Side-chain changes in a minibinder directed at a Helicobacter HxlR-type protein

The target was an HTH hxlR-type domain-containing protein from an unclassified Helicobacter, possibly a single domain of it, with the sequence: MKKEQITNSHCPIGIFSRIFNDRWKLYIVFNIMDSKKRFKVLCDIFNPHMTQKTLSVKLKELEEEGIIAREVYAEVPPRVEYGLTPRGQTLIPIIKQIHAWGTAQYKDFEGNLSHCFVKKD

The starting design was a helical minibinder of 80 residues: SKEMIEKMQELVENYMDELVSAHMDGEDANLKVIAKVLGLSQEEQDFIKENGIDLEDVMEEALNMLEDIYKALEAIKNSL

Backbone model:
Amino acid sequence: MKKEQITNSHCPIGIFSRIFNDRWKLYIVFNIMDSKKRFKVLCDIFNPHMTQKTLSVKLKELEEEGIIAREVYAEVPPRVEYGLTPRGQTLIPIIKQIHAWGTAQYKDFEGNLSHCFVKKD
Amino acid sequence: SKEMIEKMQELVENYMDELVSAHMDGEDANLKVIAKVLGLSQEEQDFIKENGIDLEDVMEEALNMLEDIYKALEAIKNSL
Repeated sequence: MKKEQITNSHCPIGIFSRIFNDRWKLYIVFNIMDSKKRFKVLCDIFNPHMTQKTLSVKLKELEEEGIIAREVYAEVPPRVEYGLTPRGQTLIPIIKQIHAWGTAQYKDFEGNLSHCFVKKD
Repeated sequence: SKEMIEKMQELVENYMDELVSAHMDGEDANLKVIAKVLGLSQEEQDFIKENGIDLEDVMEEALNMLEDIYKALEAIKNSL
């Protein structure tokens, strides 16, 4: 039998990079970390920068990695909300530090959170 | 009435939720729900399967249709 080669997927940094292989996954997590959200709400947050197709694909990938979970309500058709799993919740302090670091690098970036696509009610 | 339109919009949102949830569950669930939302005949479903049409693209068309319906309802609501 051939020995398997060690790959970057065994590096702890590489594990993170594999899961968060594009900026959209981190933006999704950032936007649901305070509360669960419906698909339509997430679409509105990211419109027009991310298509509905791309959003649904990223949600599937995040669920497959155990970062997010669906909560399905007993309606016909069912209402669904997306929130962080316990594993995904461990990312909250990390994401907050990334946000704080980025804010510190761009002090002329006056209160415009649209770069993180956060919209208040 | 505005209340009736809002209930219709909520139903549209639930169909969008069902589509995305079926996509996340797998290809068989995805096509079944897409067919329900788009009103696809069995012949149209067979055509999709036989020709290897990307279900993510078909789902995107279904989502776009639902978004258009939602926007039309919003316009009607705002005219009241």

The site combined a target loop around Pro77, a largely nonpolar surface around Phe39, Leu59 and Tyr82, and the basic residues Arg38, Lys40, Lys53, Lys60 and Arg70. The binder met it with helices 1 and 4. All structures and binding effects described here were computed, and none was measured. Each step was made on, and compared with, the best design so far, called the baseline.

The first step, Ser21Glu/Glu56Asn, was predicted to diminish binding greatly. In binder helix 1, Ser21 had hydrogen-bonded to target Arg70, while Glu56 in helix 4 had rested against target Lys53. The variant could not be placed reliably on the target. Glutamate may have been too long for the serine's position, or the charge near Lys53 may have been missed.

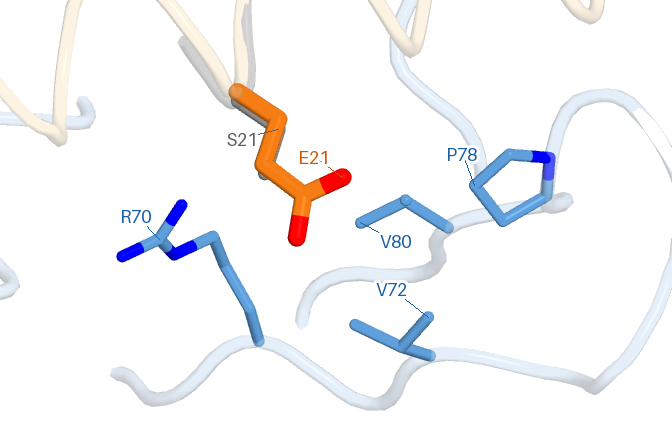
Ser21Glu is shown with target Arg70, Val72, Pro78 and Val80, with the old side chain in gray, the new one in orange and target residues in blue. Throughout, dashed lines are the polar contacts of just the one model drawn; a bond that most other predictions lack is treated as absent in the text.

With Asp54Val/Glu56Arg, the design was predicted to bind far more weakly. Both acidic residues had been near target Lys53, although Asp54, in a binder loop, only grazed it. No dependable complex emerged, but removing two negative charges and adding a positive one beside a lysine plausibly turned attraction into repulsion.

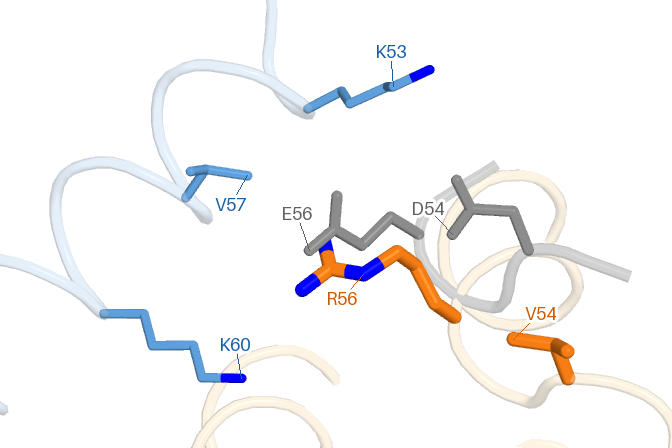
Asp54Val and Glu56Arg are shown with target Lys53, Val57 and Lys60.

His23Glu/Glu60Asp was predicted to diminish binding. Binder His23 had lain against target Ser56 and Lys60, whereas glutamate made only a hydrogen bond to Ser56. The binder's shorter Asp60 scarcely reached target Lys53, and its Val20 lost contact with target Ser56. A new salt bridge from binder Glu56 to Lys53 apparently did not repay the lost packing.

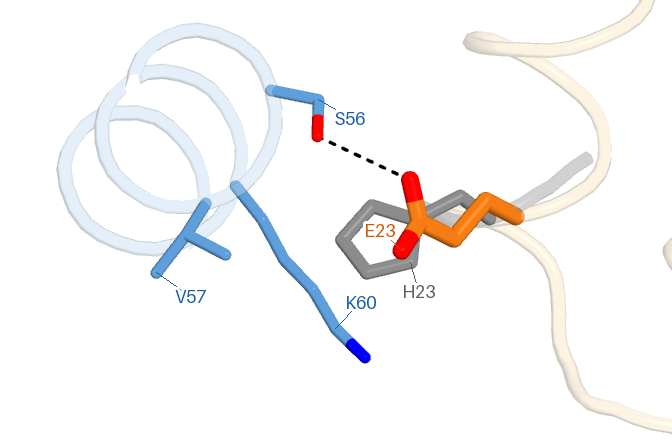
His23Glu is shown with target Ser56, Val57 and Lys60.

Much weaker binding was predicted for Tyr15Leu/Met24Tyr. In helix 1, Tyr15 had covered target Pro77, and Met24 had nestled among target Leu59, Lys60, Glu63, Arg70 and Tyr82. The variant had no trustworthy bound structure. A rigid ring may have fitted poorly where flexible methionine had been, and leucine may have covered the proline less well.

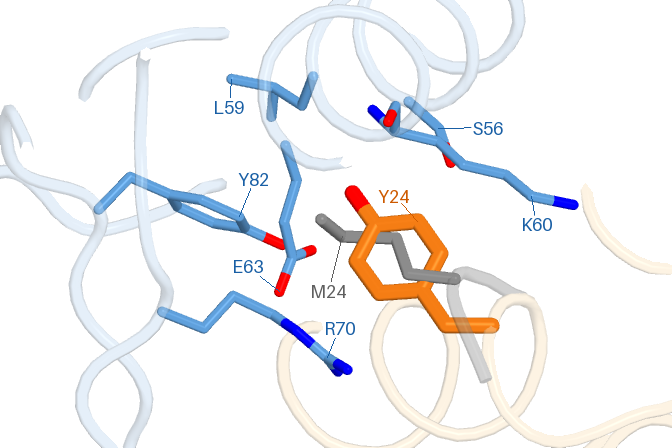
Met24Tyr is shown among target Leu59, Lys60, Glu63, Arg70 and Tyr82.

Glu13Gln/Ala75Lys was predicted to boost binding and replaced the starting design as the baseline. Binder Glu13 had formed a salt bridge with target Arg38 and leaned on target Lys40. Glutamine packed against both, while binder Glu10 took over the bridge, suggesting that position 13 did not need a charge. Position 75, in helix 4, made no lasting target contact before or after, and the two effects were not separated.

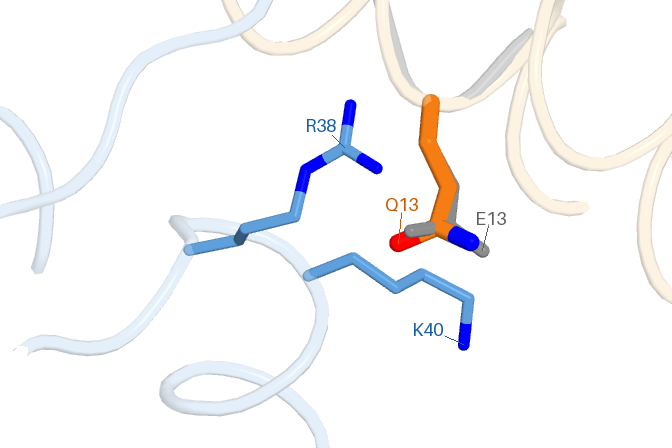
Glu13Gln is shown with target Arg38 and Lys40.

The Met16Leu/Glu60Gln variant was predicted to bind much more weakly than this new baseline. Binder Met16 had contacted target Phe39 and Lys40, and binder Glu60 had lain along target Lys53. Without a reliable model of the complex the cause remained uncertain. Branched leucine might have lacked methionine's reach, and glutamine gave up a charge complementary to Lys53.

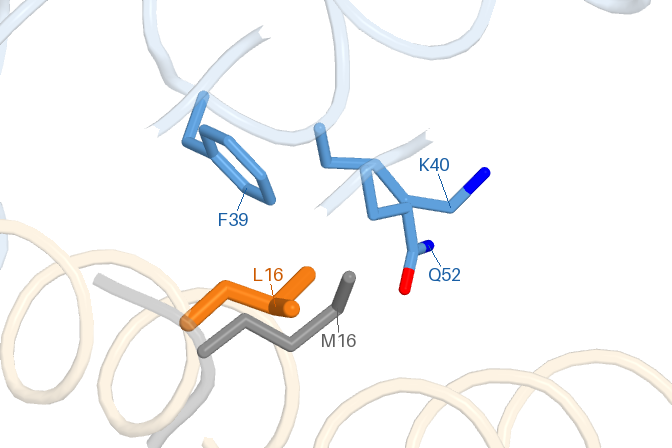
Met16Leu is shown with target Phe39, Lys40 and Gln52, the variant being laid onto the earlier design's pose.

The next step, Tyr15Phe/Asn64Leu, was predicted to diminish binding. Phenylalanine still rested on target Pro77, and binder position 64 remained at the edge of target Gln52. The only contact lost lay elsewhere, between binder His23 and target Lys60, so the contacts at the changed positions did not explain the result.

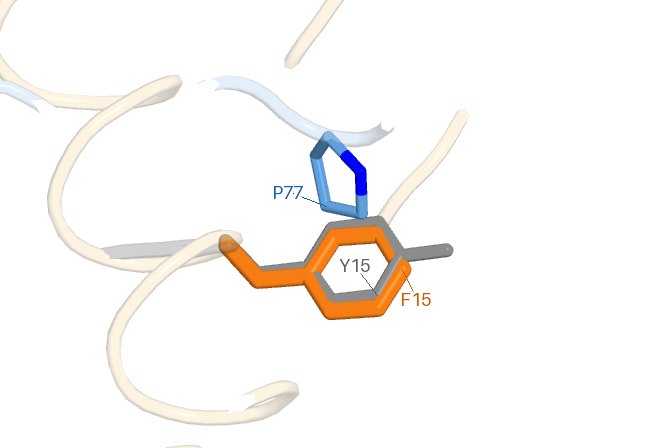
Tyr15Phe is shown beside target Pro77.

For Leu11Glu/Tyr15Val, the prediction was weaker binding. Both helix 1 residues had packed against target Pro77, but their replacements hardly reached it, and binder Asp17 lost its packing with target Arg79. Proline presents a nonpolar ring, which a charged glutamate and a short valine were probably ill suited to cover.

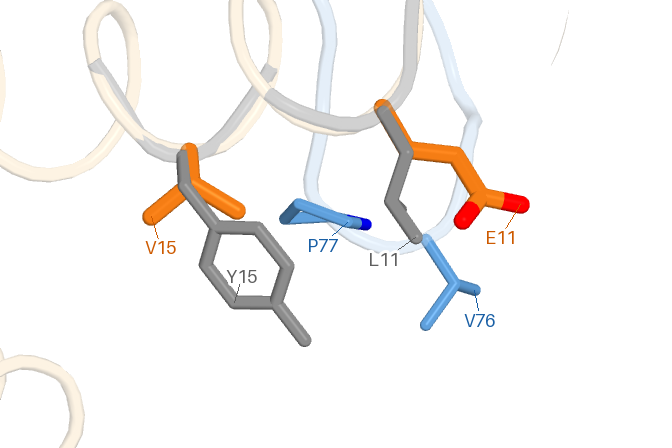
Leu11Glu and Tyr15Val are shown with target Val76 and Pro77.

Asn64Ser/Glu67Lys, in helix 4, was predicted to diminish binding sharply. Position 64 stayed marginal to target Gln52. Binder Glu67 had formed a salt bridge with target Lys40, despite lying near target Asp44, whereas lysine merely brushed target Asn47 and Gln52. Binder Glu60 gained a hydrogen bond to the backbone of target Lys53, but binder Val20 and His23 lost packing around target Ser56. The bridge seemed to matter more than any repulsion from Asp44.

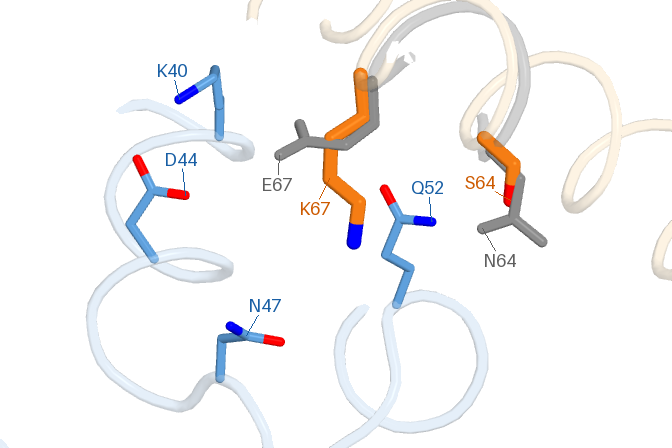
Asn64Ser and Glu67Lys are shown with target Lys40, Asp44, Asn47 and Gln52.

The design carrying Gln13Met/Met24Ile was predicted to bind more tightly, and both changes entered the baseline. Neither position changed partners: binder Met13 lay against target Arg38 and Lys40, and Ile24 occupied the pocket around target Leu59 and Tyr82. Methionine may have matched the aliphatic stems of the basic residues better than glutamine, although this step alone could not assign the gain.

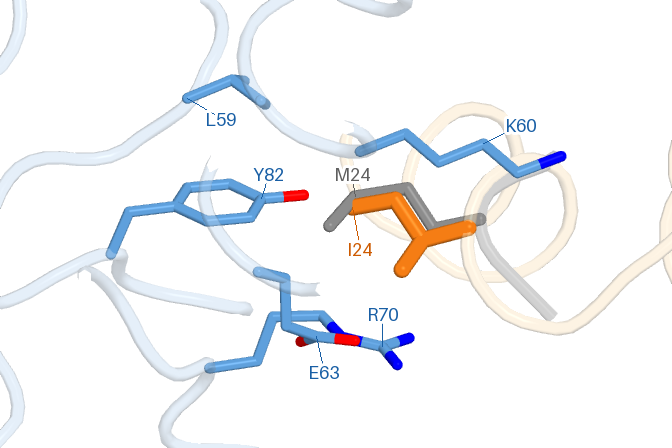
Met24Ile is shown among target Leu59, Lys60, Glu63, Arg70 and Tyr82.

Tyr15Lys/Val58Met was predicted to weaken binding. Lysine retained little of the tyrosine's contact with target Pro77, while binder position 58 had no stable target contact in either form. Binder Asp17 and Glu18 lost packing against target Arg79 and Pro78, respectively, and binder Ser21 lost a hydrogen bond to target Arg70. The aromatic ring may therefore have helped to seat helix 1 along the loop.

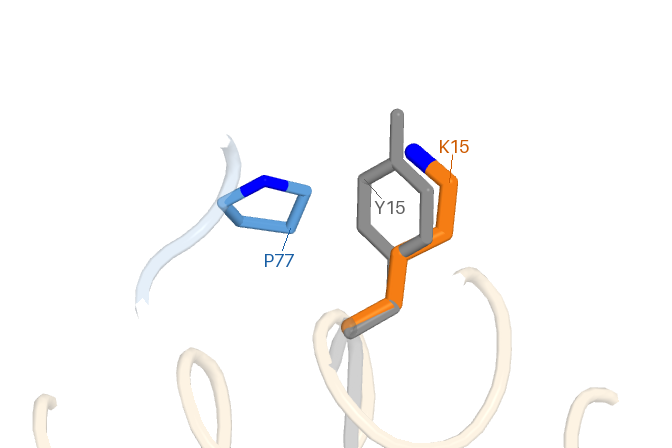
Tyr15Lys is shown beside target Pro77.

Ser1Gly/Ile24Met left predicted binding about the same, and the baseline was retained. The binder's first residue did not engage the target, and the restored methionine touched the same residues as isoleucine. The pocket appeared to accept either, which pointed to Met13 as the likelier source of the earlier gain.

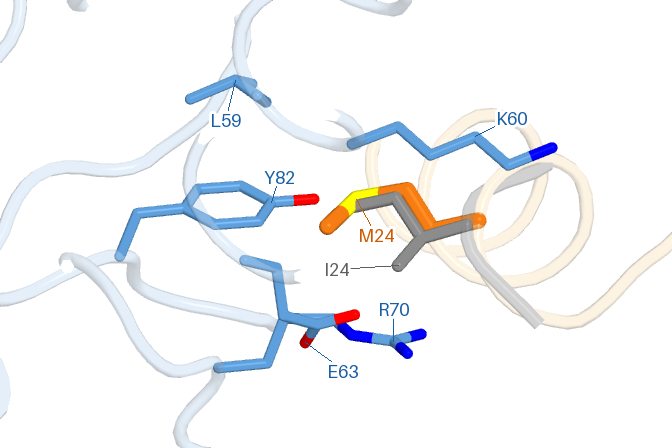
Ile24Met is shown among target Leu59, Lys60, Glu63, Arg70 and Tyr82.

After Leu11Tyr/Glu56Tyr, the design was predicted to bind more weakly. Binder Tyr11 packed against target Pro77, which leucine only skimmed in this baseline. Binder Tyr56 kept the contact with target Lys53, reached target Val57, and hydrogen-bonded to target Ser56 and the Lys53 backbone. Binder Asp17 also gained a hydrogen bond to the backbone of target Phe39. These richer contacts did not account for the decline, which might have reflected the loss of negative charge near Lys53.

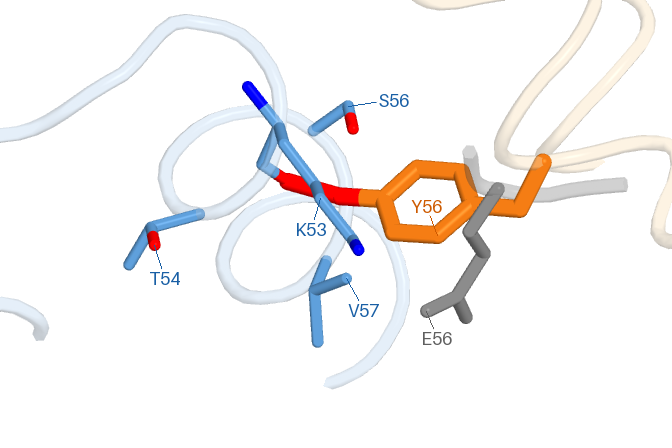
Glu56Tyr is shown with target Lys53, Thr54, Ser56 and Val57.

No appreciable difference in binding was predicted for Ile24Met/Ser79Gln, which was not adopted. Methionine again reproduced the pocket contacts of isoleucine, and neither serine nor glutamine at binder position 79, at the end of helix 4, held a contact with the target.

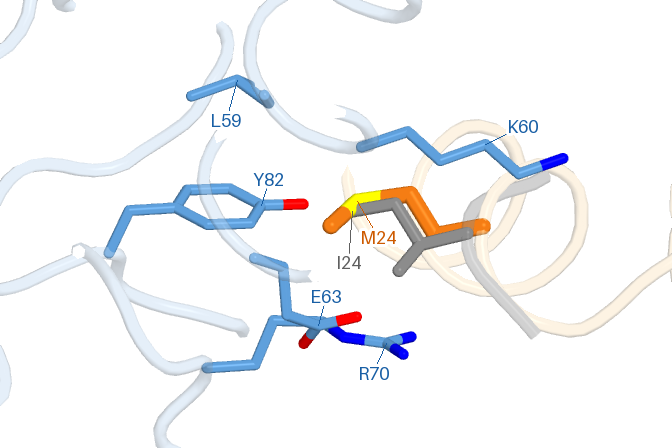
Ile24Met is shown with target Leu59, Lys60, Glu63, Arg70 and Tyr82 around it.

Ile24Tyr/Met59Ser was predicted to diminish binding severely. Tyrosine touched target Lys60 and Arg70 and hydrogen-bonded to the Lys60 backbone, but lost isoleucine's contacts with target Leu59, Glu63 and Tyr82. Serine gave up the packing of binder Met59 against target Ser56, and binder Asn14, Asp17 and Val20 also lost contacts. As in the earlier Tyr24 variant, the ring may have been too bulky, though each case included a second change.

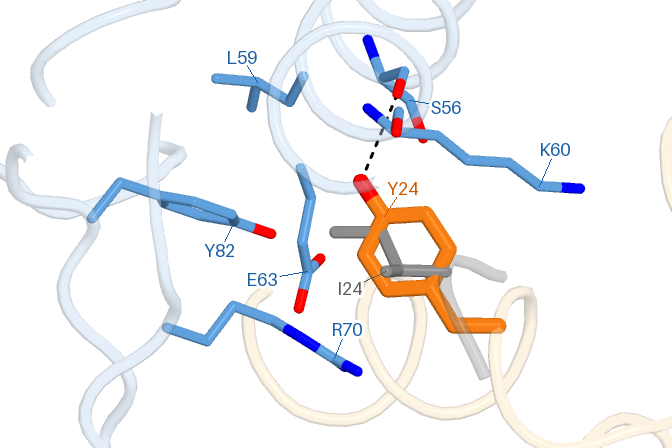
Ile24Tyr is shown with target Ser56, Leu59, Lys60, Glu63, Arg70 and Tyr82.

Asn30Leu/Ser79Gln was predicted to boost binding and became the baseline. Neither position 30, in binder helix 2, nor position 79 made a persistent target contact before or after, although binder His23 gained a hydrogen bond to target Ser56. Because Ser79Gln had already appeared in a neutral pair, Leu30 was the likelier contributor, perhaps acting through the binder's own fold.

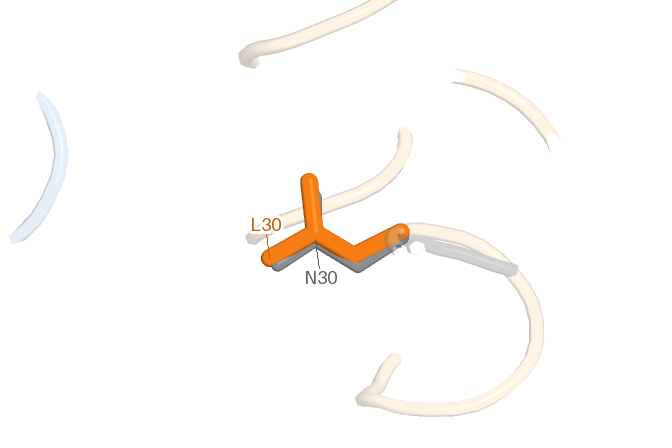
Asn30Leu is shown with no target residue near enough to be drawn.

The Tyr15Met/Met16Trp variant was predicted to bind far more weakly. Binder Met15 made only glancing contact with target Pro77. Tryptophan kept the contacts of position 16 with target Phe39 and Lys40 and added packing and a hydrogen bond with target Gln52. Binder Glu67, however, exchanged its salt bridge to Lys40 for a hydrogen bond to Gln52. The large indole may have disrupted that pairing while the proline lost its cover.

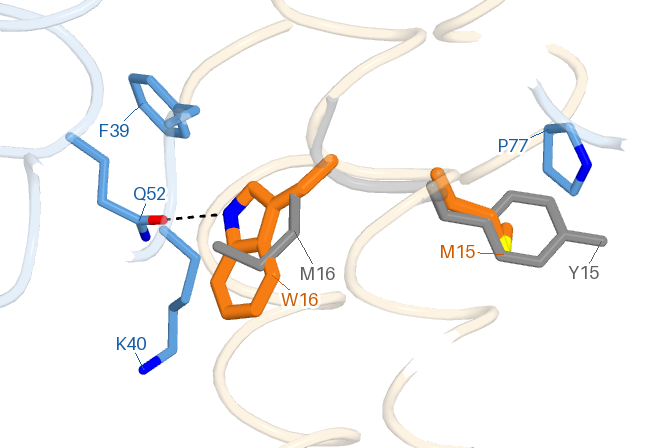
Tyr15Met and Met16Trp are shown with target Phe39, Lys40, Gln52 and Pro77.

Met59Lys/Glu60Arg was predicted to cause a large loss of binding. The original helix 4 residues had rested against target Ser56 and Lys53, respectively, and no credible bound arrangement was found for the variant. Two new positive charges facing a basic surface offered a likely explanation.

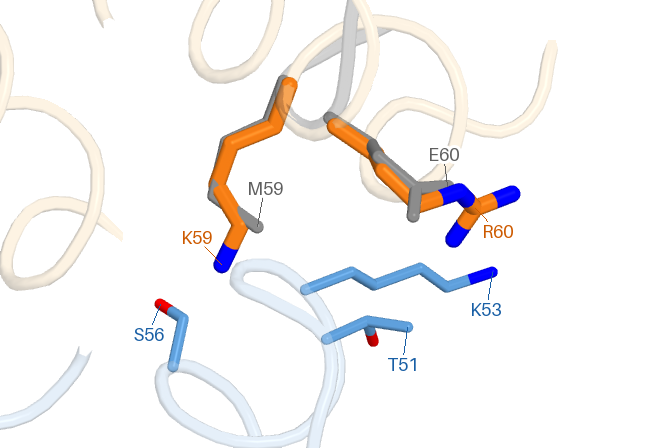
Met59Lys and Glu60Arg are shown with target Thr51, Lys53 and Ser56, the variant being laid onto the earlier design's pose.

The best design overall carried Glu13Met/Met24Ile/Asn30Leu/Ala75Lys/Ser79Gln relative to the start. It was predicted to bind far more tightly than the starting design, and its interface was modelled with confidence. Its sequence was: SKEMIEKMQELVMNYMDELVSAHIDGEDALLKVIAKVLGLSQEEQDFIKENGIDLEDVMEEALNMLEDIYKALEKIKNQL

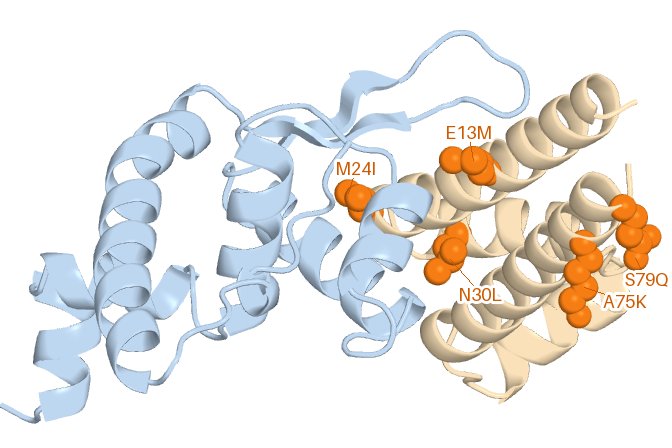
The whole final complex is shown with the target in pale blue, the binder in pale orange and the side chains that differ from the start as orange spheres.

Taken together, the predictions favored a binder whose helix 1 offered closely fitted, largely nonpolar side chains: methionine at 13 against target Arg38 and Lys40, leucine at 11 and tyrosine at 15 over target Pro77, methionine at 16 on target Phe39, and isoleucine or methionine at 24 beside target Leu59 and Tyr82. Polar contacts surrounded these, with binder Glu10, Asn14 and Asp17 engaging target Arg38, binder Ser21 and Asp25 engaging target Arg70, and binder His23 meeting target Ser56. Of these, positions 10, 14, 17 and 25 were never varied. Away from the interface, leucine at binder position 30 appeared helpful.

On helix 4, the predictions favored keeping Met59 and the acidic residues, with binder Glu56, Asp57 and Glu60 near target Lys53 and Glu67 paired with target Lys40. They disfavored positive charge at binder positions 56, 59, 60 and 67, large aromatic rings at 16 and 24, and every tested replacement of Tyr15. Since all changes came in pairs, these preferences remained inferences, but they suggested that fit and complementary charge served this target better than simply adding contacts.